# Fitting a helical minibinder to a MarR family regulator

A surface that mixes charged side chains, small nonpolar groups and exposed backbone poses a chemical problem: a binder must cover the nonpolar parts while compensating the polar groups for the water they lose. The site considered here, on a bacterial DNA-binding transcriptional regulator of the MarR family, spreads such a mixture over helices, strands and loops.

Target sequence: MSTAKLTPRRGVDWIGYNLKITQHRLRQRLDAELARFGITAPQNAALLAVASNPRISNAELARAAFVTPQTMQAILVNLERGGLIVRSPHPEHGRVIMTELTTVGQKAVADGAKAADAVEKQMLSMLSTEEARLLCELLKRCAAALDDEPSDS

Starting minibinder, 65 residues: YYEEVFRYWATTMRAYKKRINAAGDAGDMALVRALASEYSDFSQRMEPIENEAVDEDERRRRENQ

Backbone model:
Amino acid sequence: MSTAKLTPRRGVDWIGYNLKITQHRLRQRLDAELARFGITAPQNAALLAVASNPRISNAELARAAFVTPQTMQAILVNLERGGLIVRSPHPEHGRVIMTELTTVGQKAVADGAKAADAVEKQMLSMLSTEEARLLCELLKRCAAALDDEPSDS
Amino acid sequence: YYEEVFRYWATTMRAYKKRINAAGDAGDMALVRALASEYSDFSQRMEPIENEAVDEDERRRRENQ
């Protein structure tokens, strides 16, 4: 049965509040699971971005990981020292530095995926399969509805 | 001058990546760490030279405009 209008509620019944709490706890659990593999969340984001686009530039990496270029540079130095990545000039644009995964880096990406899967399983442990599927679809629709316009700035 | 430096950097990187991958495939994590440390030191020495090239490009861009 559908209700013609939904009045937003505040406090513990507000959907936005529950999204905030859920996201916060999800982030805390993911950070804890990643730490067991010796990986920070920004490092995991950087590794995943490089894995998805091996020709990704430093500027693109910073944007994908939602960090400043300076912060991304520090992350990349640490990943290099760990043997997870190597940096080199681009073959066609010699002044552009490309970032590539080593085979150890590829394993770190797989470990990050395991961490994410474990946290996802825990988050969904109190939901049926149907509830989890519906939740995912509803969150996508809500996110799409918010995508069209920045706030007032 | 910068072309020769960047070519040396790329050649050095490819050699280290090959050695790091081989060590990692063999499970020799001590060798991975040793090779990665050597390359990281090399890469950091190259970073000021990259910054100089960027600054030179900015100066030339200003002169052309």

All structures and binding effects described here are computed, and none is measured. In the starting model, the binder's first helix lays W9 and M13 against the target stretch from V86 to P89, while its second helix places A36 against target R81. Each mutant is made from, and compared with, the best design so far.

## 1. G to A at position 24

With this mutation, the binder is predicted to end up binding better. In the first helix, glycine only grazes target V104, whereas alanine grazes T103 as well. Elsewhere, binder Y39 and S40 gain packing against target E80, and binder D25 loses its hydrogen bond to target T103. Alanine favors helices more than glycine does, which may contribute. The mutation is kept.

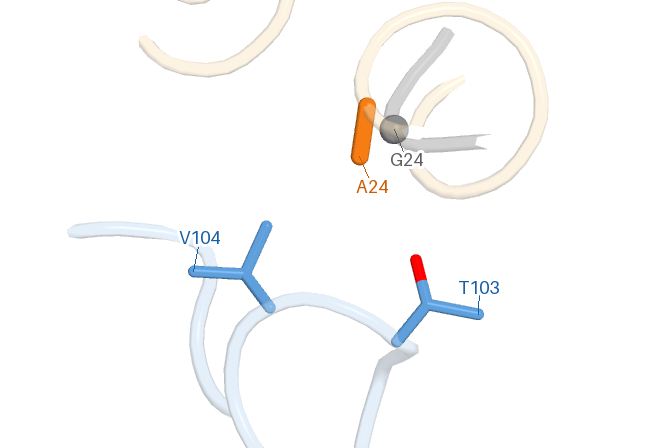
G to A at position 24, with the old side chain in gray, the new one in orange and target T103 and V104 in blue. The close-ups each come from a single predicted structure, whose polar contacts are dashed; some don't hold up in repeat predictions, and the text doesn't count them.

## 2. E to W at position 50

The tryptophan variant is expected to be better able to bind the target. Glutamate in the second helix rests on target P89. Tryptophan retains that contact, extends to the target loop at G94 and hydrogen bonds to its backbone. The indole probably suits this spot because it offers both a broad nonpolar face and an NH donor. This mutation is also carried forward.

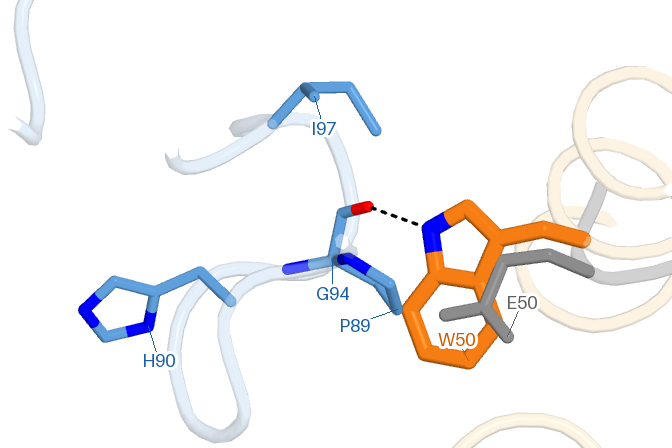
E to W at position 50, with target P89, H90, G94 and I97.

## 3. Y to F at position 8

After this mutation, the modelled complex holds together much as before. Neither ring makes a lasting contact with the target, so removing the hydroxyl appears to cost the interface nothing. Y8 stays.

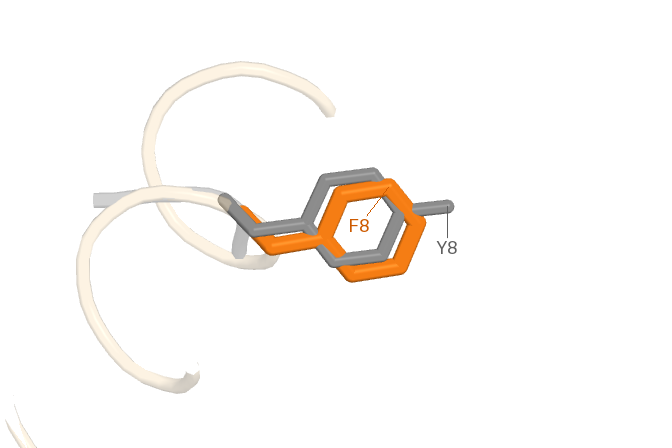
Y to F at position 8, with no target residue near enough to be drawn.

## 4. R to M at position 33

Introducing methionine keeps the predicted affinity about the same. Arginine only brushes target R81, while methionine settles against target G82. Removing a positive charge near another might seem helpful, but no clear benefit follows, and R33 is retained.

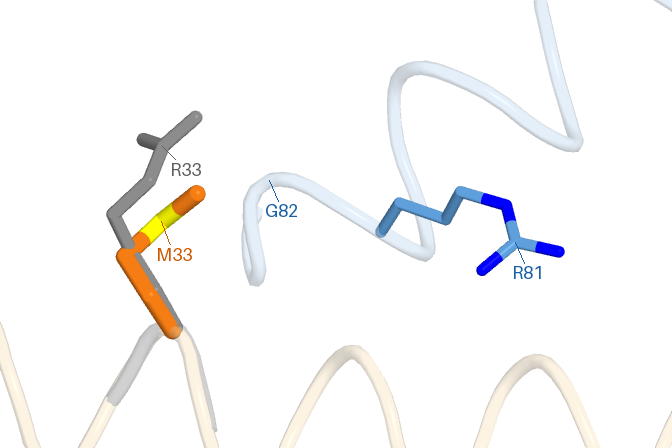
R to M at position 33, with target R81 and G82.

## 5. D to E at position 41

As for this mutant, it is computed to bind about as well as before. Aspartate forms a salt bridge with target R81 that the longer glutamate does not maintain, and binder M29 also leaves target V104. Neither contact seems essential. D41 stays.

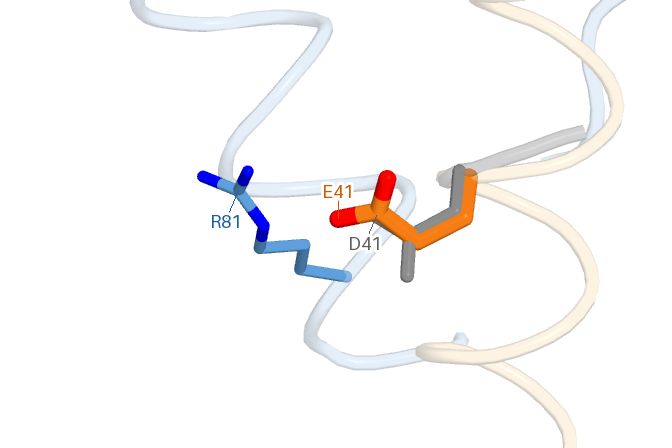
D to E at position 41, with target R81.

## 6. R to W at position 33

This variant is predicted to leave the binder about as able to bind the target. Like methionine, tryptophan exchanges a glancing contact with target R81 for packing on G82. Three quite different side chains thus fare alike, suggesting a tolerant position. The mutation is not kept.

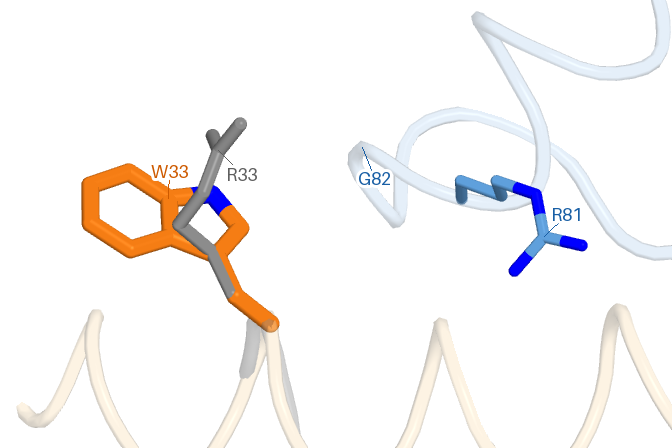
R to W at position 33, with target R81 and G82.

## 7. Y to H at position 2, M to I at position 13, S to E at position 40

Owing to these mutations, the modelled complex weakens greatly. Binder position 2 has no steady contact in either form, and isoleucine at 13 meets target V86 and S88 as methionine does. Glutamate at 40 gives up serine's packing on target E80 but adds a salt bridge to its contact with R81.

Elsewhere, the binder loses the D41 salt bridge to target R81, the S43 hydrogen bond to target E80 and W9 packing on target S88, although its V32 and Y39 gain contacts. The new carboxylate may disturb the polar network, or branched isoleucine may fit the helix poorly, but the effects cannot be separated. All three mutations are discarded.

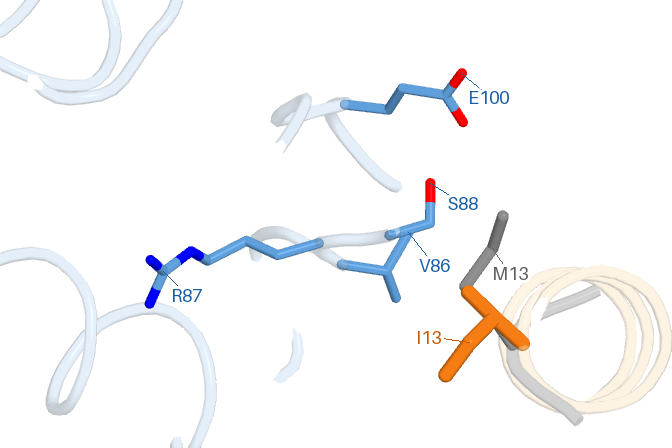
M to I at position 13, with target V86, R87, S88 and E100.

## 8. Y to R at position 1, D to E at position 25, A to G at position 36

Introducing these mutations raises the predicted affinity. Binder position 1 remains out of contact, and position 25 loses a faint touch on target T103. Alanine at 36 rests on target R81, whereas glycine skims E80, R81 and G83.

Binder S37 gains a hydrogen bond with target R81, backbone to backbone, and binder I20 and V32 now meet target G83 and V104, respectively. A closer approach of the helix is plausible, but no single mutation can take the credit. All three are carried forward.

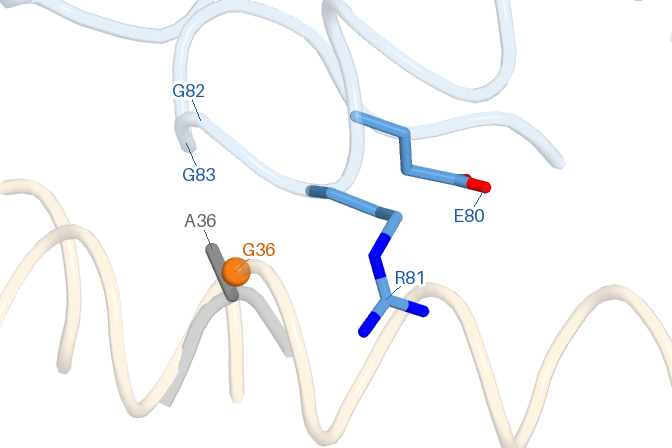
A to G at position 36, with target E80, R81, G82 and G83.

## 9. W to I at position 9

With isoleucine here, the binder is expected to end up binding worse. Tryptophan hydrogen bonds to the backbone of target R87 and covers S88, P89 and I97. Isoleucine has no side-chain donor and reaches only S88 and P89.

New contacts appear along the target loop, but the binder's second helix loses others with target V77, E80 and R87. The indole may therefore help to position the whole binder. W9 stays.

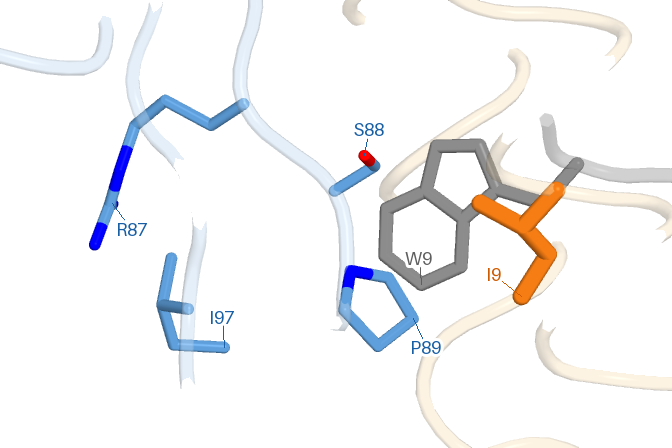
W to I at position 9, with target R87, S88, P89 and I97.

## 10. V to L at position 54

The leucine variant is computed to be about equally able to bind. Both side chains lie against target G94 and R95, so the extra carbon finds no new partner. V54 is retained.

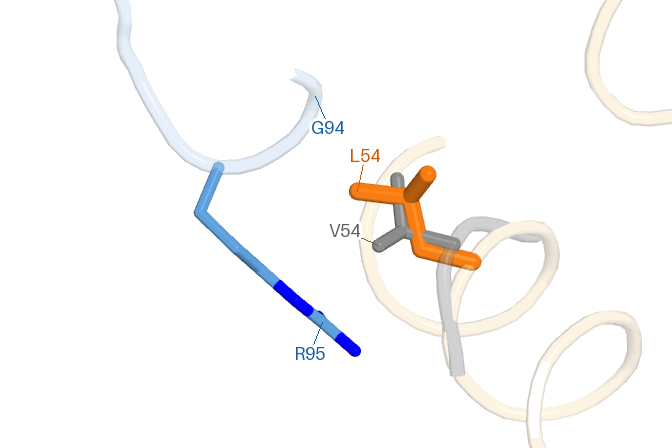
V to L at position 54, with target G94 and R95.

## 11. F to E at position 6

With this mutation, the predicted complex stays about as strong. Phenylalanine covers target P89 and P91, and glutamate keeps only P89. Binder V54 leaves target G94, while binder W50 gains target R95 and I97, which may compensate. The mutation is not adopted.

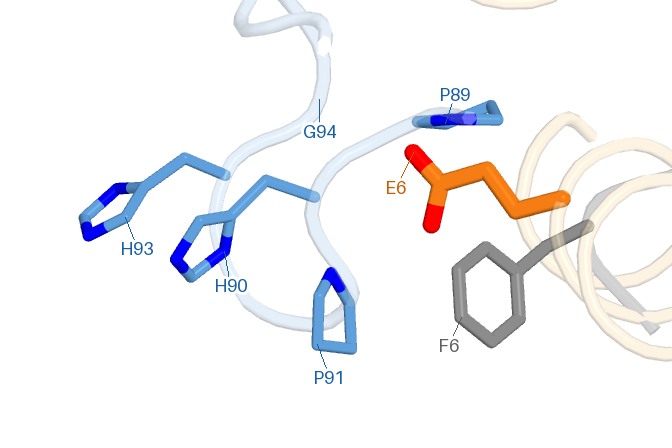
F to E at position 6, with target P89, H90, P91, H93 and G94.

## 12. F to Y at position 6, G to A at position 36, D to E at position 55

Introducing this set leaves the computed affinity about level. Tyrosine preserves the packing on target P89 and P91, alanine adds a light touch on target G82, and glutamate drops aspartate's salt bridge to target R95.

The contacts that binder I20, V32 and S37 gained in mutant 8 disappear, which cautions against explaining that improvement by those contacts or by glycine alone. The best design so far is unchanged.

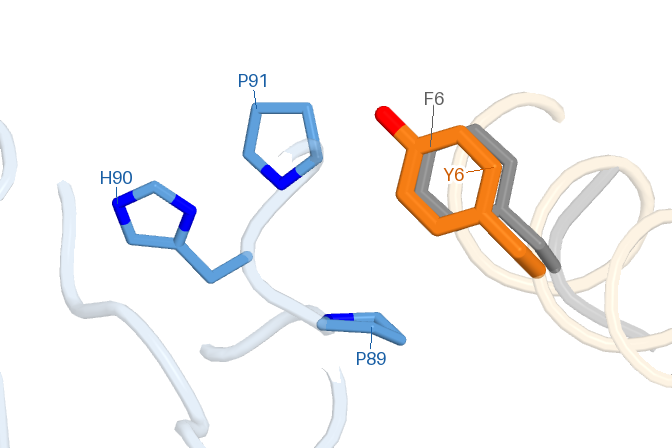
F to Y at position 6, with target P89, H90 and P91.

## 13. S to D at position 37

As for aspartate here, the binder is predicted to bind about as well as before. The backbone hydrogen bond with target R81 persists, and a salt bridge replaces serine's other hydrogen bond to that residue. The cost of stripping water from the charges may offset their attraction. S37 stays.

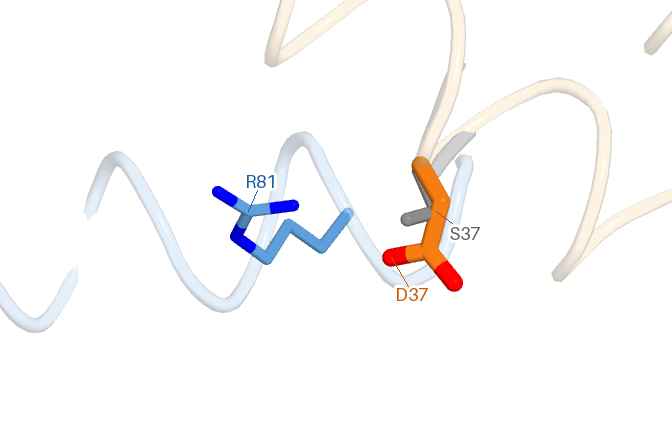
S to D at position 37, with target R81.

## 14. G to Q at position 36

The glutamine variant is expected to be far less able to bind. Glycine sits close to target E80, R81 and G83, but with glutamine no reliable bound arrangement emerges. Since glycine and alanine are both accommodated, the likely cause is a lack of room for a long side chain. G36 is retained.

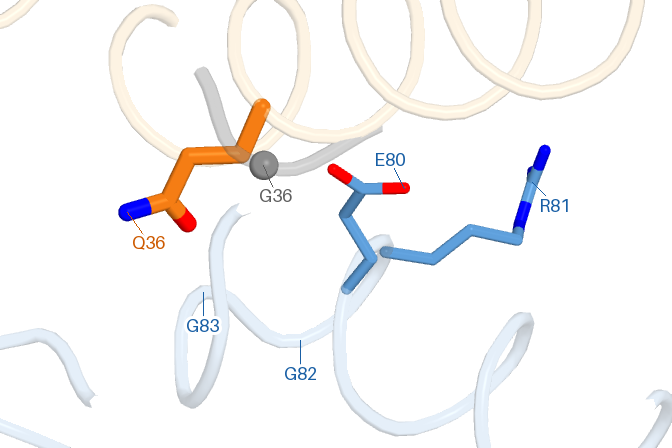
G to Q at position 36, with target E80, R81, G82 and G83.

## 15. V to Q at position 54

Following this mutation, the modelled complex remains about as stable. Glutamine lies against target G94 and R95, as valine and leucine do, so this contact apparently does not require a hydrophobic residue. V54 stays.

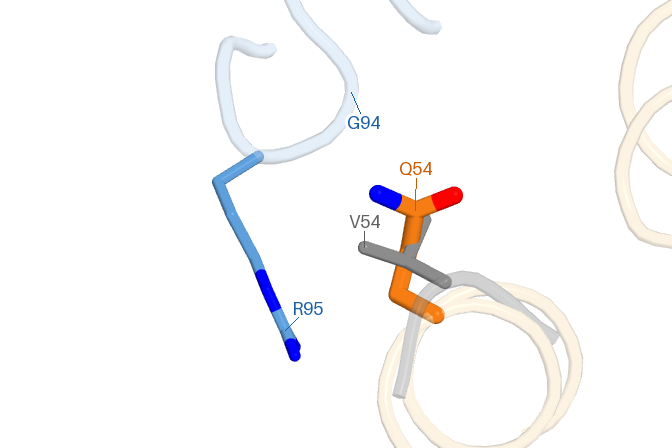
V to Q at position 54, with target G94 and R95.

## 16. D to W at position 55

Introducing tryptophan here roughly preserves the predicted affinity. Aspartate's salt bridge to target R95 is lost, the indole finds no steady partner, and binder V54 also parts from that arginine. As in mutant 12, the bridge seems dispensable. The mutation is not kept.

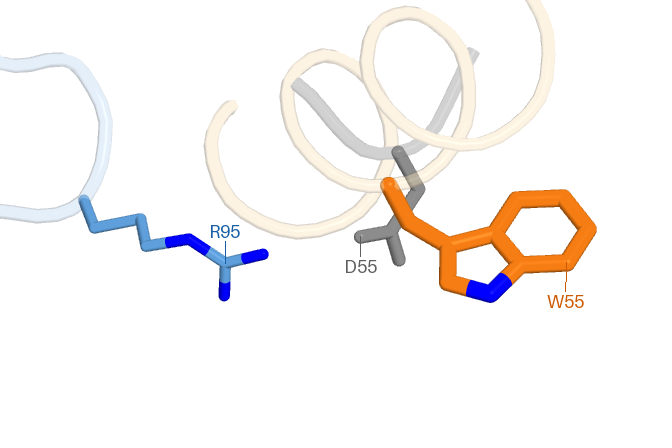
D to W at position 55, with target R95.

## 17. A to L at position 24

With leucine, the binder ends up with much the same computed binding. Alanine's light contacts with target T103 and V104 become fuller packing, but binder M29 loses its hold on V104. One contact may simply replace another. A24 stays.

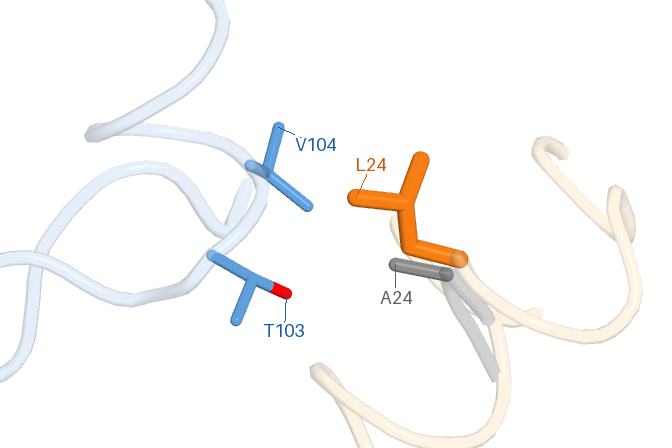
A to L at position 24, with target T103 and V104.

## 18. F to Q at position 6, W to T at position 9, V to Y at position 32

This variant is predicted to leave the binder far less able to bind. Beforehand, binder F6 covers target P89 and P91, W9 bonds to the target backbone at R87, and V32 meets target V104. The mutant cannot be placed on the target with confidence, so its contacts are unknown. Mutant 9 makes the loss of tryptophan a reasonable suspect, although the other mutations may contribute. None is kept.

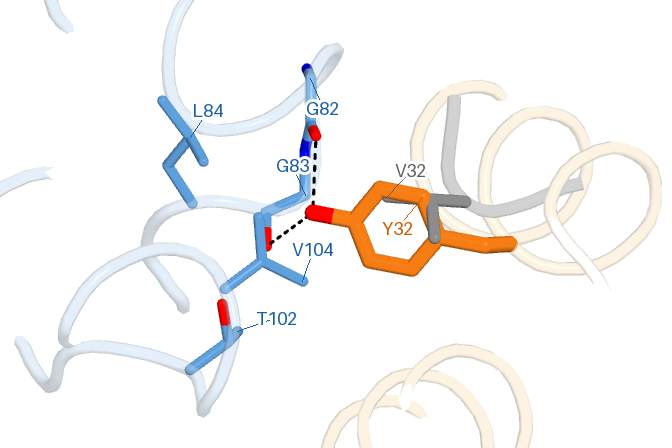
V to Y at position 32, with target G82, G83, L84, T102 and V104.

## The resulting design

The best design overall is mutant 8, which is predicted to bind far better than the start, with a confidently modelled interface. It carries Y to R at position 1, G to A at position 24, D to E at position 25, A to G at position 36 and E to W at position 50.

Final sequence: RYEEVFRYWATTMRAYKKRINAAAEAGDMALVRALGSEYSDFSQRMEPIWNEAVDEDERRRRENQ

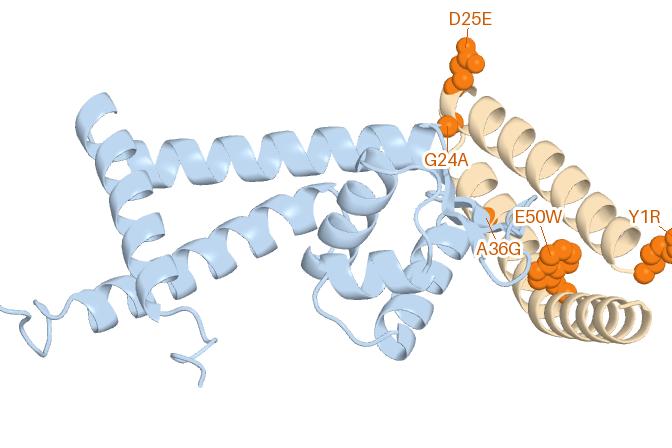
The whole final complex, with the target in pale blue, the binder in pale orange and the side chains that differ from the start as orange spheres.

## What this target wants from a binder

The predictions favor tryptophan at binder positions 9 and 50, where each ring packs against target P89 and hydrogen bonds to nearby target backbone. They also favor a very small residue, glycine or alanine, at position 36, and alanine over glycine at 24, where leucine does about as well.

In the final model, binder M13, I20, M29, V32 and Y39 supply further packing. Binder R14 and K17 pair with target E100, N21 bonds to target T103, and S40 and S43 bond to target E80. None of these positions is mutated alone, so their requirements are less certain.

Binder positions 6, 8, 33, 37, 41, 54 and 55 tolerate the single mutations tried, without predicted gain. The predictions argue against replacing W9 with a smaller residue, placing a long side chain at 36, or combining histidine at 2, isoleucine at 13 and glutamate at 40.